# Reading a minibinder's interface with a Pseudomonas protein

The starting design is a 68-residue minibinder that lays two helices against an immunity protein 30 domain-containing protein from Pseudomonas.

Target: MELFSACHEFRHSAGFISELSLALADRLEQGTALRFIRDDVFADNELDDLLPGIIDAAIEGDIGNVPLARSVLHKFRKNGLLKEKLASSLSGYLEAEDYYVYMRVAELLLELDYFDLKAVFVSKCKESDNEDVVEVYDFFADEFKADGL

Starting design: NNLSFRENYFPFLLELIAIVQEQIGETIASPDGTQQELEDLQAMLADLIEAAEEEKIAAEKNARRRRQ

Modelled complex:
């Protein structure tokens, strides 16, 4: 009873989801925010607000938080909002043809196992003349070819 | 409400720990307390202590990073 009151007040304070999103964007607080999200339950409207920051942590975040961010995304793997948010942001991450971004995107797509997004990623790699992009595809080629990609 | 998520979270964990510890004491003392209630509270306490320790370690690491 007292416990439920304290949890309810913390979780439903005004602007809570916005503050959690800000913490996800902060290099020093990102880990704390991810650990909270790993351990709590969220409604779809709350996930809609939080998922962009979690995706960003997995792809461009601090190296120390990448495994945690991927595990949080795996938790939400069956929620269609995740696939939708990732689909809408994928081209933005891939625009600069950055080796480390492509490595993290490949790892994430293989973790989440979204076939159509894997196909988009592989198509982007095969269209590229950038030697870093080619190297990333070659590194994961066996995994993608196992899906016919 | 007056503080960011990061400024509120560790004190919140400490508050929950104190509440659960008090409820454990009440459950032990109550003639109506059950073993299942006690086990559930003890598991919750262990999880909260682990979470608080993780955040304490992270805060110490972050303080070192800010000084560098």
């Amino acid at each position: 009873m007292e416990l439920f009151s304290a949890c309810h007040e913390f979780r439903h304070s005004a602007g809570f989801i916005s503050e959690l999103s800000l913490a996800l964007a902060d290099r020093l607080e990102q880990g704390t925010a991810l650990r909270f999200i790993r351990d709590d339950v969220f409604a779809d409207n709350e996930l809609d607000d939080l998922l962009p920051g979690i995706i960003d942590a997995a792809i461009e975040g601090d190296i120390g938080n990448v495994p945690l961010a991927r595990s949080v995304l795996h938790k939400f793997r069956k929620n269609g909002l995740l696939k939708e948010k990732l689909a809408s942001s994928l081209s933005g991450y891939l625009e600069a043809e950055d080796y480390y971004v492509y490595m993290r995107v490949a790892e994430l797509l293989l973790e989440l196992d979204y076939f159509d997004l894997k196909a988009v990623f592989v198509s982007k790699c095969k269209e590229s003349d950038n030697e870093d992009v080619v190297e990333v595809y070659d590194f994961f080629a066996d995994e993608f070819k196992a899906d016919g990609l | 409400n007056n503080l960011s998520f990061r400024e509120n979270y560790f004190p919140f964990l400490l508050e929950l720990i104190a509440i659960v510890q008090e409820q454990i004491g009440e459950t032990i003392a109550s003639p109506d307390g059950t073993q299942q209630e006690l086990e559930d509270l003890q598991a919750m306490l262990a999880d909260l202590i682990e979470a608080a320790e993780e955040e304490k370690i992270a805060a110490e690491k972050n303080a070192r990073r800010r000084r560098q």

On the binder's first helix, Phe5 and Tyr9 meet an aromatic patch around target Phe10 and Phe36, while Phe12, Leu16, Ile19 and Val20 extend the contact toward target Cys7 and Leu3. The second helix reaches target Leu28, Thr32 and Arg35.

All structures and effects on binding here are computed estimates, not measurements. Each round alters the binder and is compared with the reference, the best design so far.

## 1. Tyr9→His + Arg65→Leu

Binder Tyr9 rests against target Phe10, Thr32 and Phe36, and binder Arg65 sits near the similarly charged target Arg27. With both changes, the binder is predicted to hold the target far less firmly. No reliable bound structure emerges, and this round cannot apportion the blame.

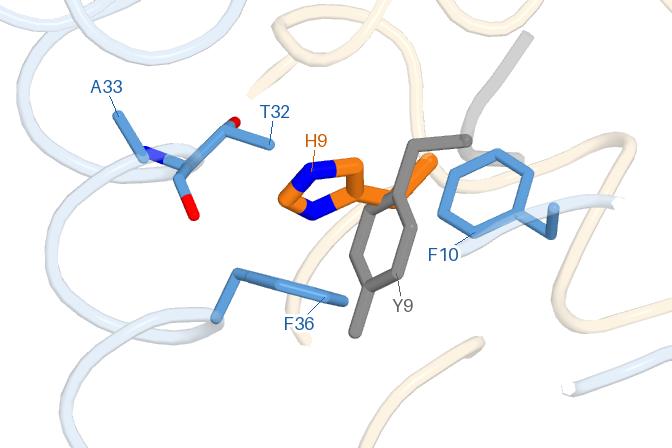
Tyr9→His overlaid on the reference pose, with the old side chain gray, the new one orange, and target Phe10, Thr32 and Phe36 blue. The close-ups each come from a single predicted structure, whose polar contacts are dashed; the discussion ignores those that don't recur across predictions.

## 2. Glu55→Thr

Binder Glu55 hydrogen-bonds to target Thr32 and forms a salt bridge with target Arg35. Predicted binding after the change is sharply reduced. The binder's placement becomes uncertain; a short, neutral threonine presumably cannot replace glutamate's reach and charge.

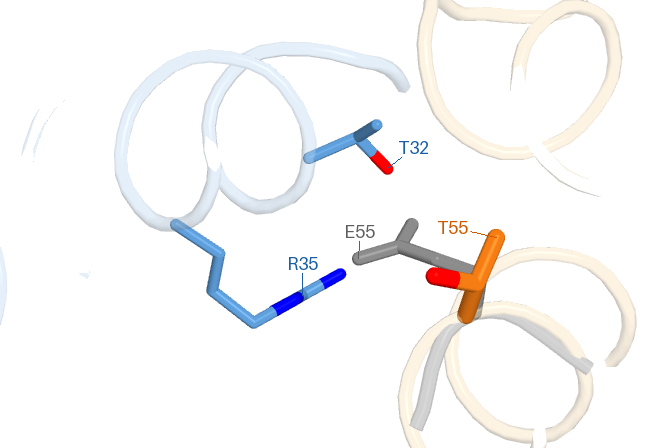
Glu55→Thr overlaid on the reference pose, beside target Thr32 and Arg35.

## 3. Arg6→Thr

Binder Arg6, early in the first helix, leans on target Glu29. Modelled binding with threonine improves greatly, making this the reference.

Thr6 hydrogen-bonds to target Glu29 and Thr32, with a backbone bond to Glu29 as well. A compact hydroxyl side chain seems to suit this polar spot. Elsewhere, binder Arg65 gains a salt bridge to target Asp26, while binder Asn62 and Arg66 let go of target Leu28.

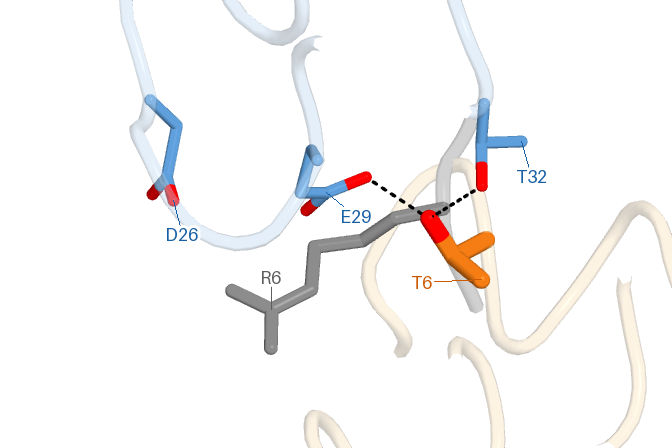
Arg6→Thr with target Asp26, Glu29 and Thr32.

## 4. Gln23→Glu

Binder Gln23 only grazes target Glu2 and Leu3. The substitution is roughly neutral for predicted affinity, so the reference stands. Glu23 puts a negative charge near target Glu2, perhaps too peripherally to matter.

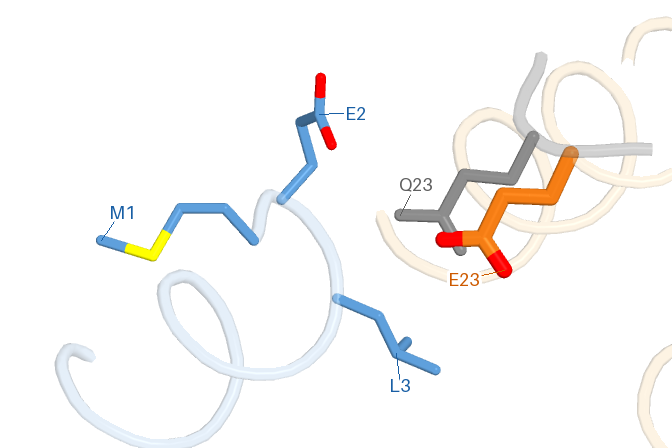
Gln23→Glu with target Met1, Glu2 and Leu3.

## 5. Glu22→Lys + Glu54→Ile

Binder Glu22 faces another acid, target Glu2, and binder Glu54 now only brushes target Arg35 and Arg38. Think of the pair as an upgrade to predicted binding; both join the reference.

Lys22 forms a salt bridge with target Glu2, replacing repulsion with attraction, and Ile54 lies against target Arg35. Either or both could account for the gain.

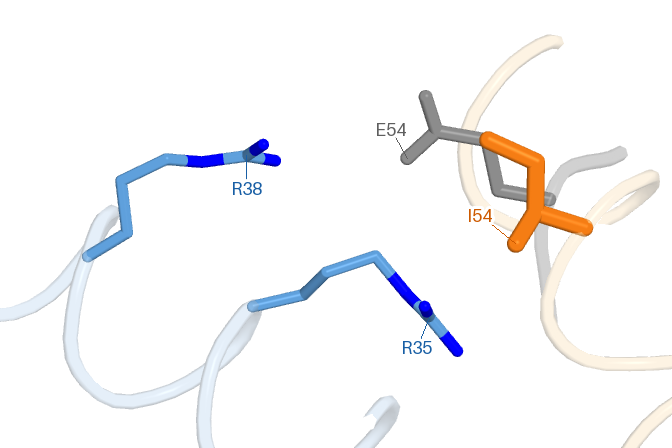
Glu54→Ile with target Arg35 and Arg38.

## 6. Thr6→Ser + Gly33→Ala

Binder Thr6 bonds to target Glu29 and Thr32, whereas Gly33, in a binder loop, has no lasting target contact. With these changes, the binder is expected to grip far less firmly. The complex is too uncertain to read. Losing threonine's methyl group could loosen packing, or alanine could strain the loop.

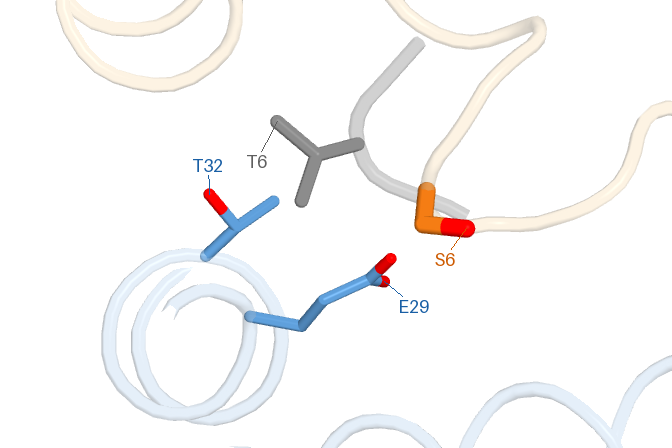
Thr6→Ser overlaid on the reference pose, near target Glu29 and Thr32.

## 7. Tyr9→Leu + Arg65→Trp

Binder Tyr9 covers the aromatic patch, while binder Arg65 pairs with target Asp26 and touches target Leu28. Computed binding afterward is much reduced, with no dependable pose. A ring and a salt-bridging charge go together, so either loss may be responsible.

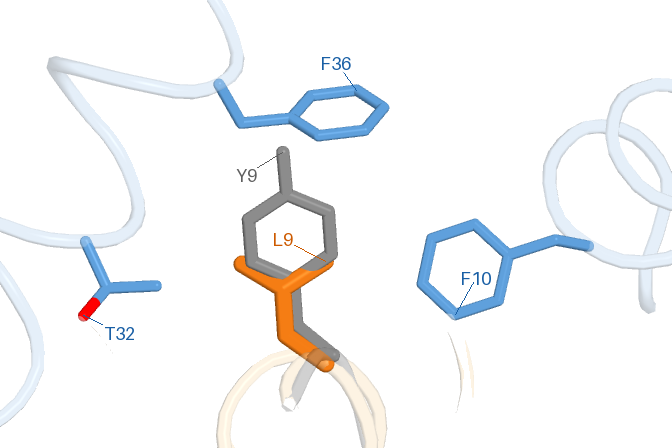
Tyr9→Leu overlaid on the reference pose, facing target Phe10, Thr32 and Phe36.

## 8. Ile19→Phe

Binder Ile19 sits against target Glu2 and Leu3. Predicted binding with phenylalanine worsens markedly. The ring keeps both neighbors, but binder Tyr9, Leu16 and Met44 lose target Thr32, Cys7 and Leu3, respectively. The extra bulk may prop the surfaces apart.

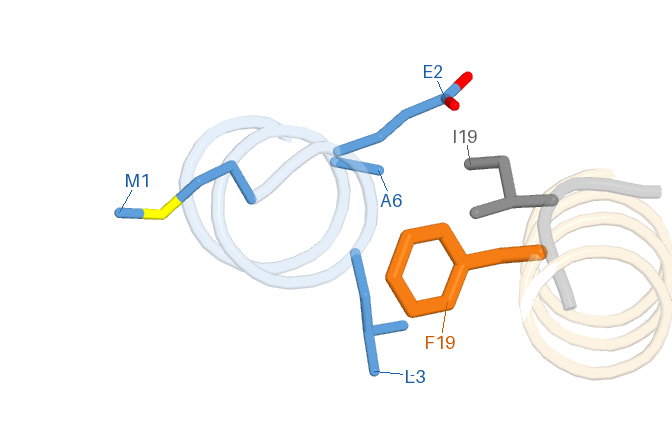
Ile19→Phe with target Glu2, Leu3 and Ala6.

## 9. Tyr9→Ile

Binder Tyr9 spans target Phe10, Thr32 and Phe36. The substitution greatly reduces predicted affinity.

Ile9 touches the same residues, but contacts shuffle elsewhere: binder Phe5 trades target Phe10 for Ala33, and binder Arg65 loses its bridge to target Asp26. A branched aliphatic group probably fits this patch less well than a flat ring.

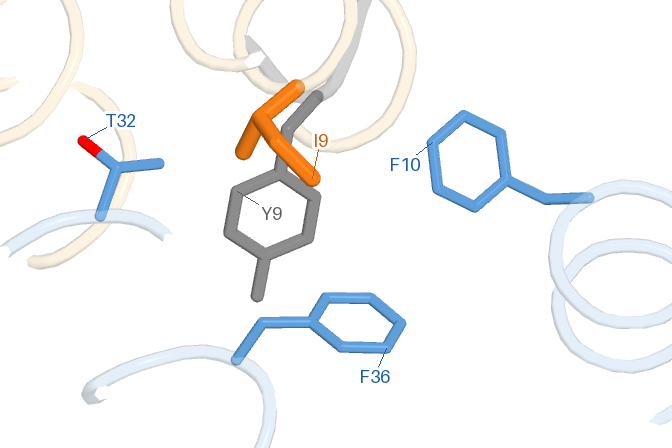
Tyr9→Ile with target Phe10, Thr32 and Phe36.

## 10. Asn62→Val

Binder Asn62, on the second helix, currently touches target Glu29. Count valine as an upgrade to modelled binding, carried into the reference. Val62 settles against target Leu28, plausibly a better match between two nonpolar side chains, and binder Thr6 gains packing against target Glu29.

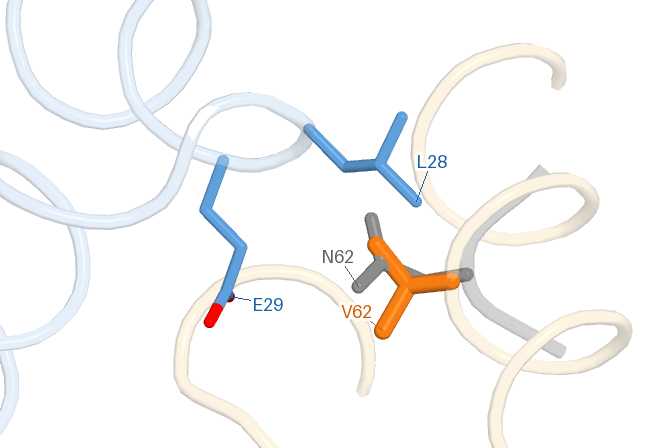
Asn62→Val with target Leu28 and Glu29.

## 11. Phe5→Met

Binder Phe5 nestles among target Phe10, Phe16, Leu20, Ala23, Thr32 and Phe36. With methionine, the binder is predicted to hold on far more weakly. No trustworthy placement results; a flexible chain likely fills this pocket less well than a rigid ring.

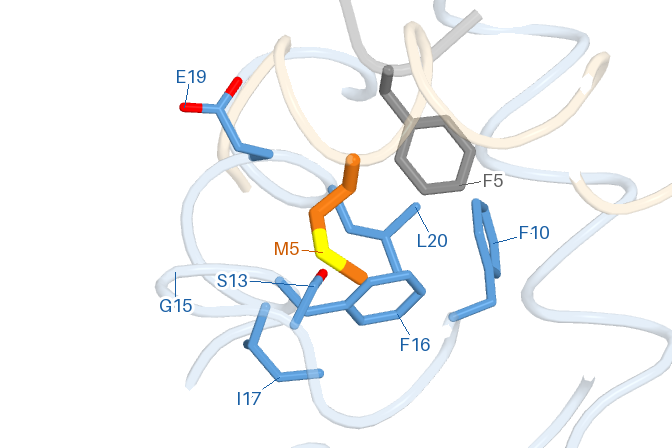
Phe5→Met overlaid on the reference pose, near target Phe10, Phe16 and Leu20.

## 12. Tyr9→His

Binder Tyr9, still on the aromatic patch, now becomes histidine with nothing else altered. Expected binding is steeply reduced, and the pose is unresolved. Histidine alone thus does the damage here, perhaps because its ring is smaller and more polar.

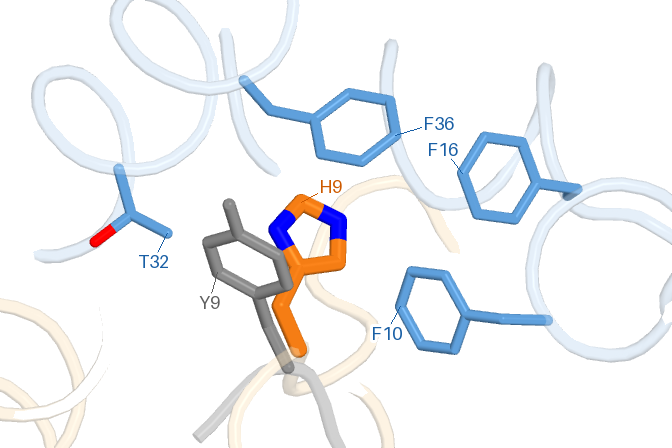
Tyr9→His overlaid on the reference pose, among target Phe10, Phe16, Thr32 and Phe36.

## 13. Tyr9→Phe

This change removes only the hydroxyl from the ring touching target Phe10, Thr32 and Phe36. Predicted binding worsens, though less drastically than with histidine or isoleucine. Phe9 keeps all those partners. The hydroxyl appears to help, but the contacts do not show how.

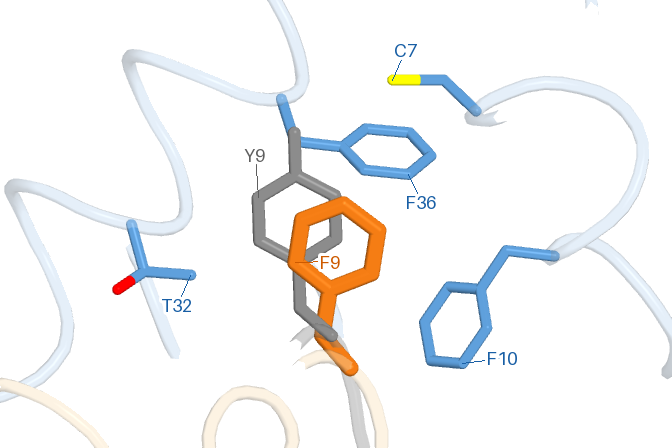
Tyr9→Phe with target Cys7, Phe10, Thr32 and Phe36.

## 14. Thr6→Asn + Tyr9→Leu

Binder Thr6 engages target Glu29 and Thr32, one helical turn from binder Tyr9 on the aromatic patch. The double substitution severely reduces computed affinity. Without a credible complex, disturbed hydrogen bonding and the missing ring both remain possible causes.

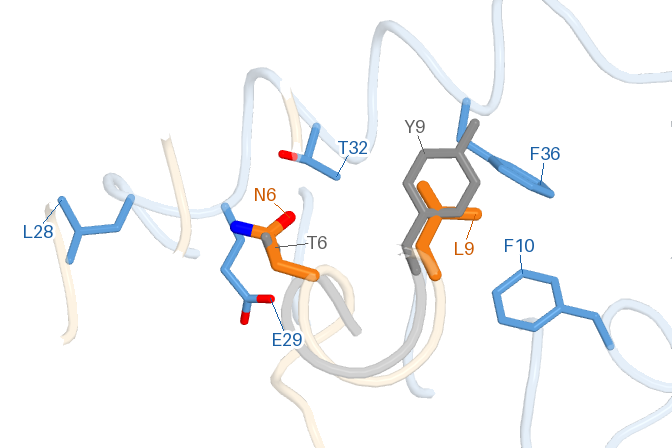
Thr6→Asn + Tyr9→Leu overlaid on the reference pose, with target Phe10, Glu29, Thr32 and Phe36.

## 15. Tyr9→Trp + Ile54→Trp

Binder Tyr9 occupies the aromatic patch, and binder Ile54 leans on target Arg35. Think of this pair as a major downgrade to predicted binding. The binder finds no convincing position, possibly because one or both tryptophans are too large.

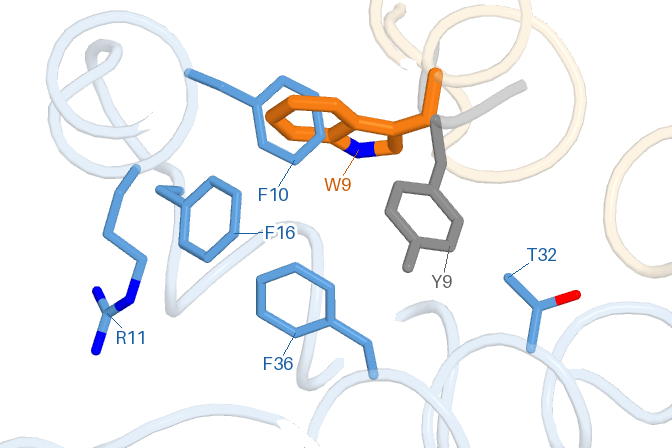
Tyr9→Trp overlaid on the reference pose, beside target Phe10, Phe16, Thr32 and Phe36.

## 16. Leu16→Trp + Lys61→Tyr

Binder Leu16 contacts target Leu3 and Cys7, while binder Lys61 skims target Leu28. With both changes, the modelled binder holds the target much less firmly.

The binder shifts: Trp16 meets target Ser5, Ala6 and Glu9, and Tyr61 rests on target Leu28. Binder Thr6, Tyr9 and Phe12 lose packing against target Glu29, Thr32 and Cys7, respectively. Tryptophan's bulk may drive the shift, although its effect is not isolated.

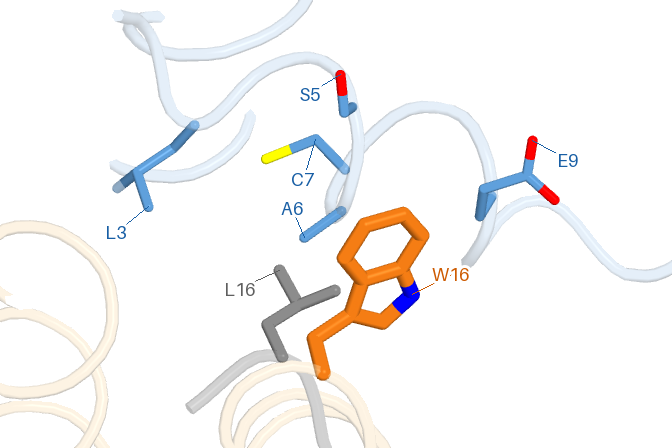
Leu16→Trp with target Leu3, Ser5, Ala6, Cys7 and Glu9.

## What this target wants

The best design carries Arg6→Thr + Glu22→Lys + Glu54→Ile + Asn62→Val. It is predicted to bind far better than the start, with a confidently modelled interface.

Final design: NNLSFTENYFPFLLELIAIVQKQIGETIASPDGTQQELEDLQAMLADLIEAAEIEKIAAEKVARRRRQ

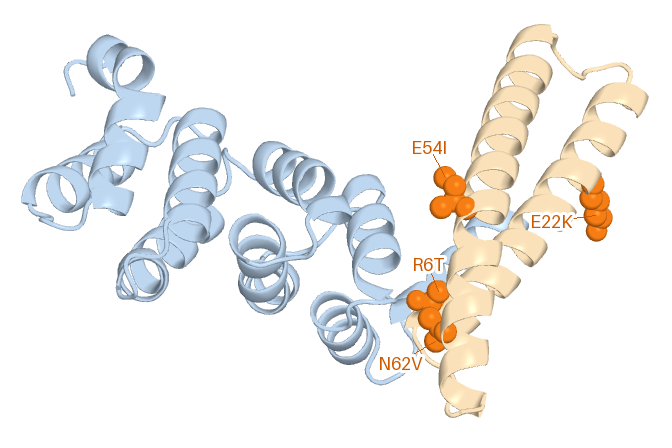
The final complex, with the target pale blue, the binder pale orange and side chains that differ from the start as orange spheres.

The predictions favor an aromatic center, with binder Phe5 in the target's hydrophobic pocket and binder Tyr9 beside it. Even phenylalanine falls short at position 9. Nearby, they favor well-placed polar groups: binder Thr6 for target Glu29 and Thr32, and binder Glu55 for target Thr32 and Arg35.

Toward the edges, they prefer a small nonpolar Val62 against target Leu28 and, judged only as a pair, Lys22 opposite target Glu2 with Ile54 against target Arg35. They argue against replacing the central rings, trading binder Glu55 for a short neutral residue, or adding aromatic bulk at binder position 19 and possibly 16, where aliphatic side chains already fit.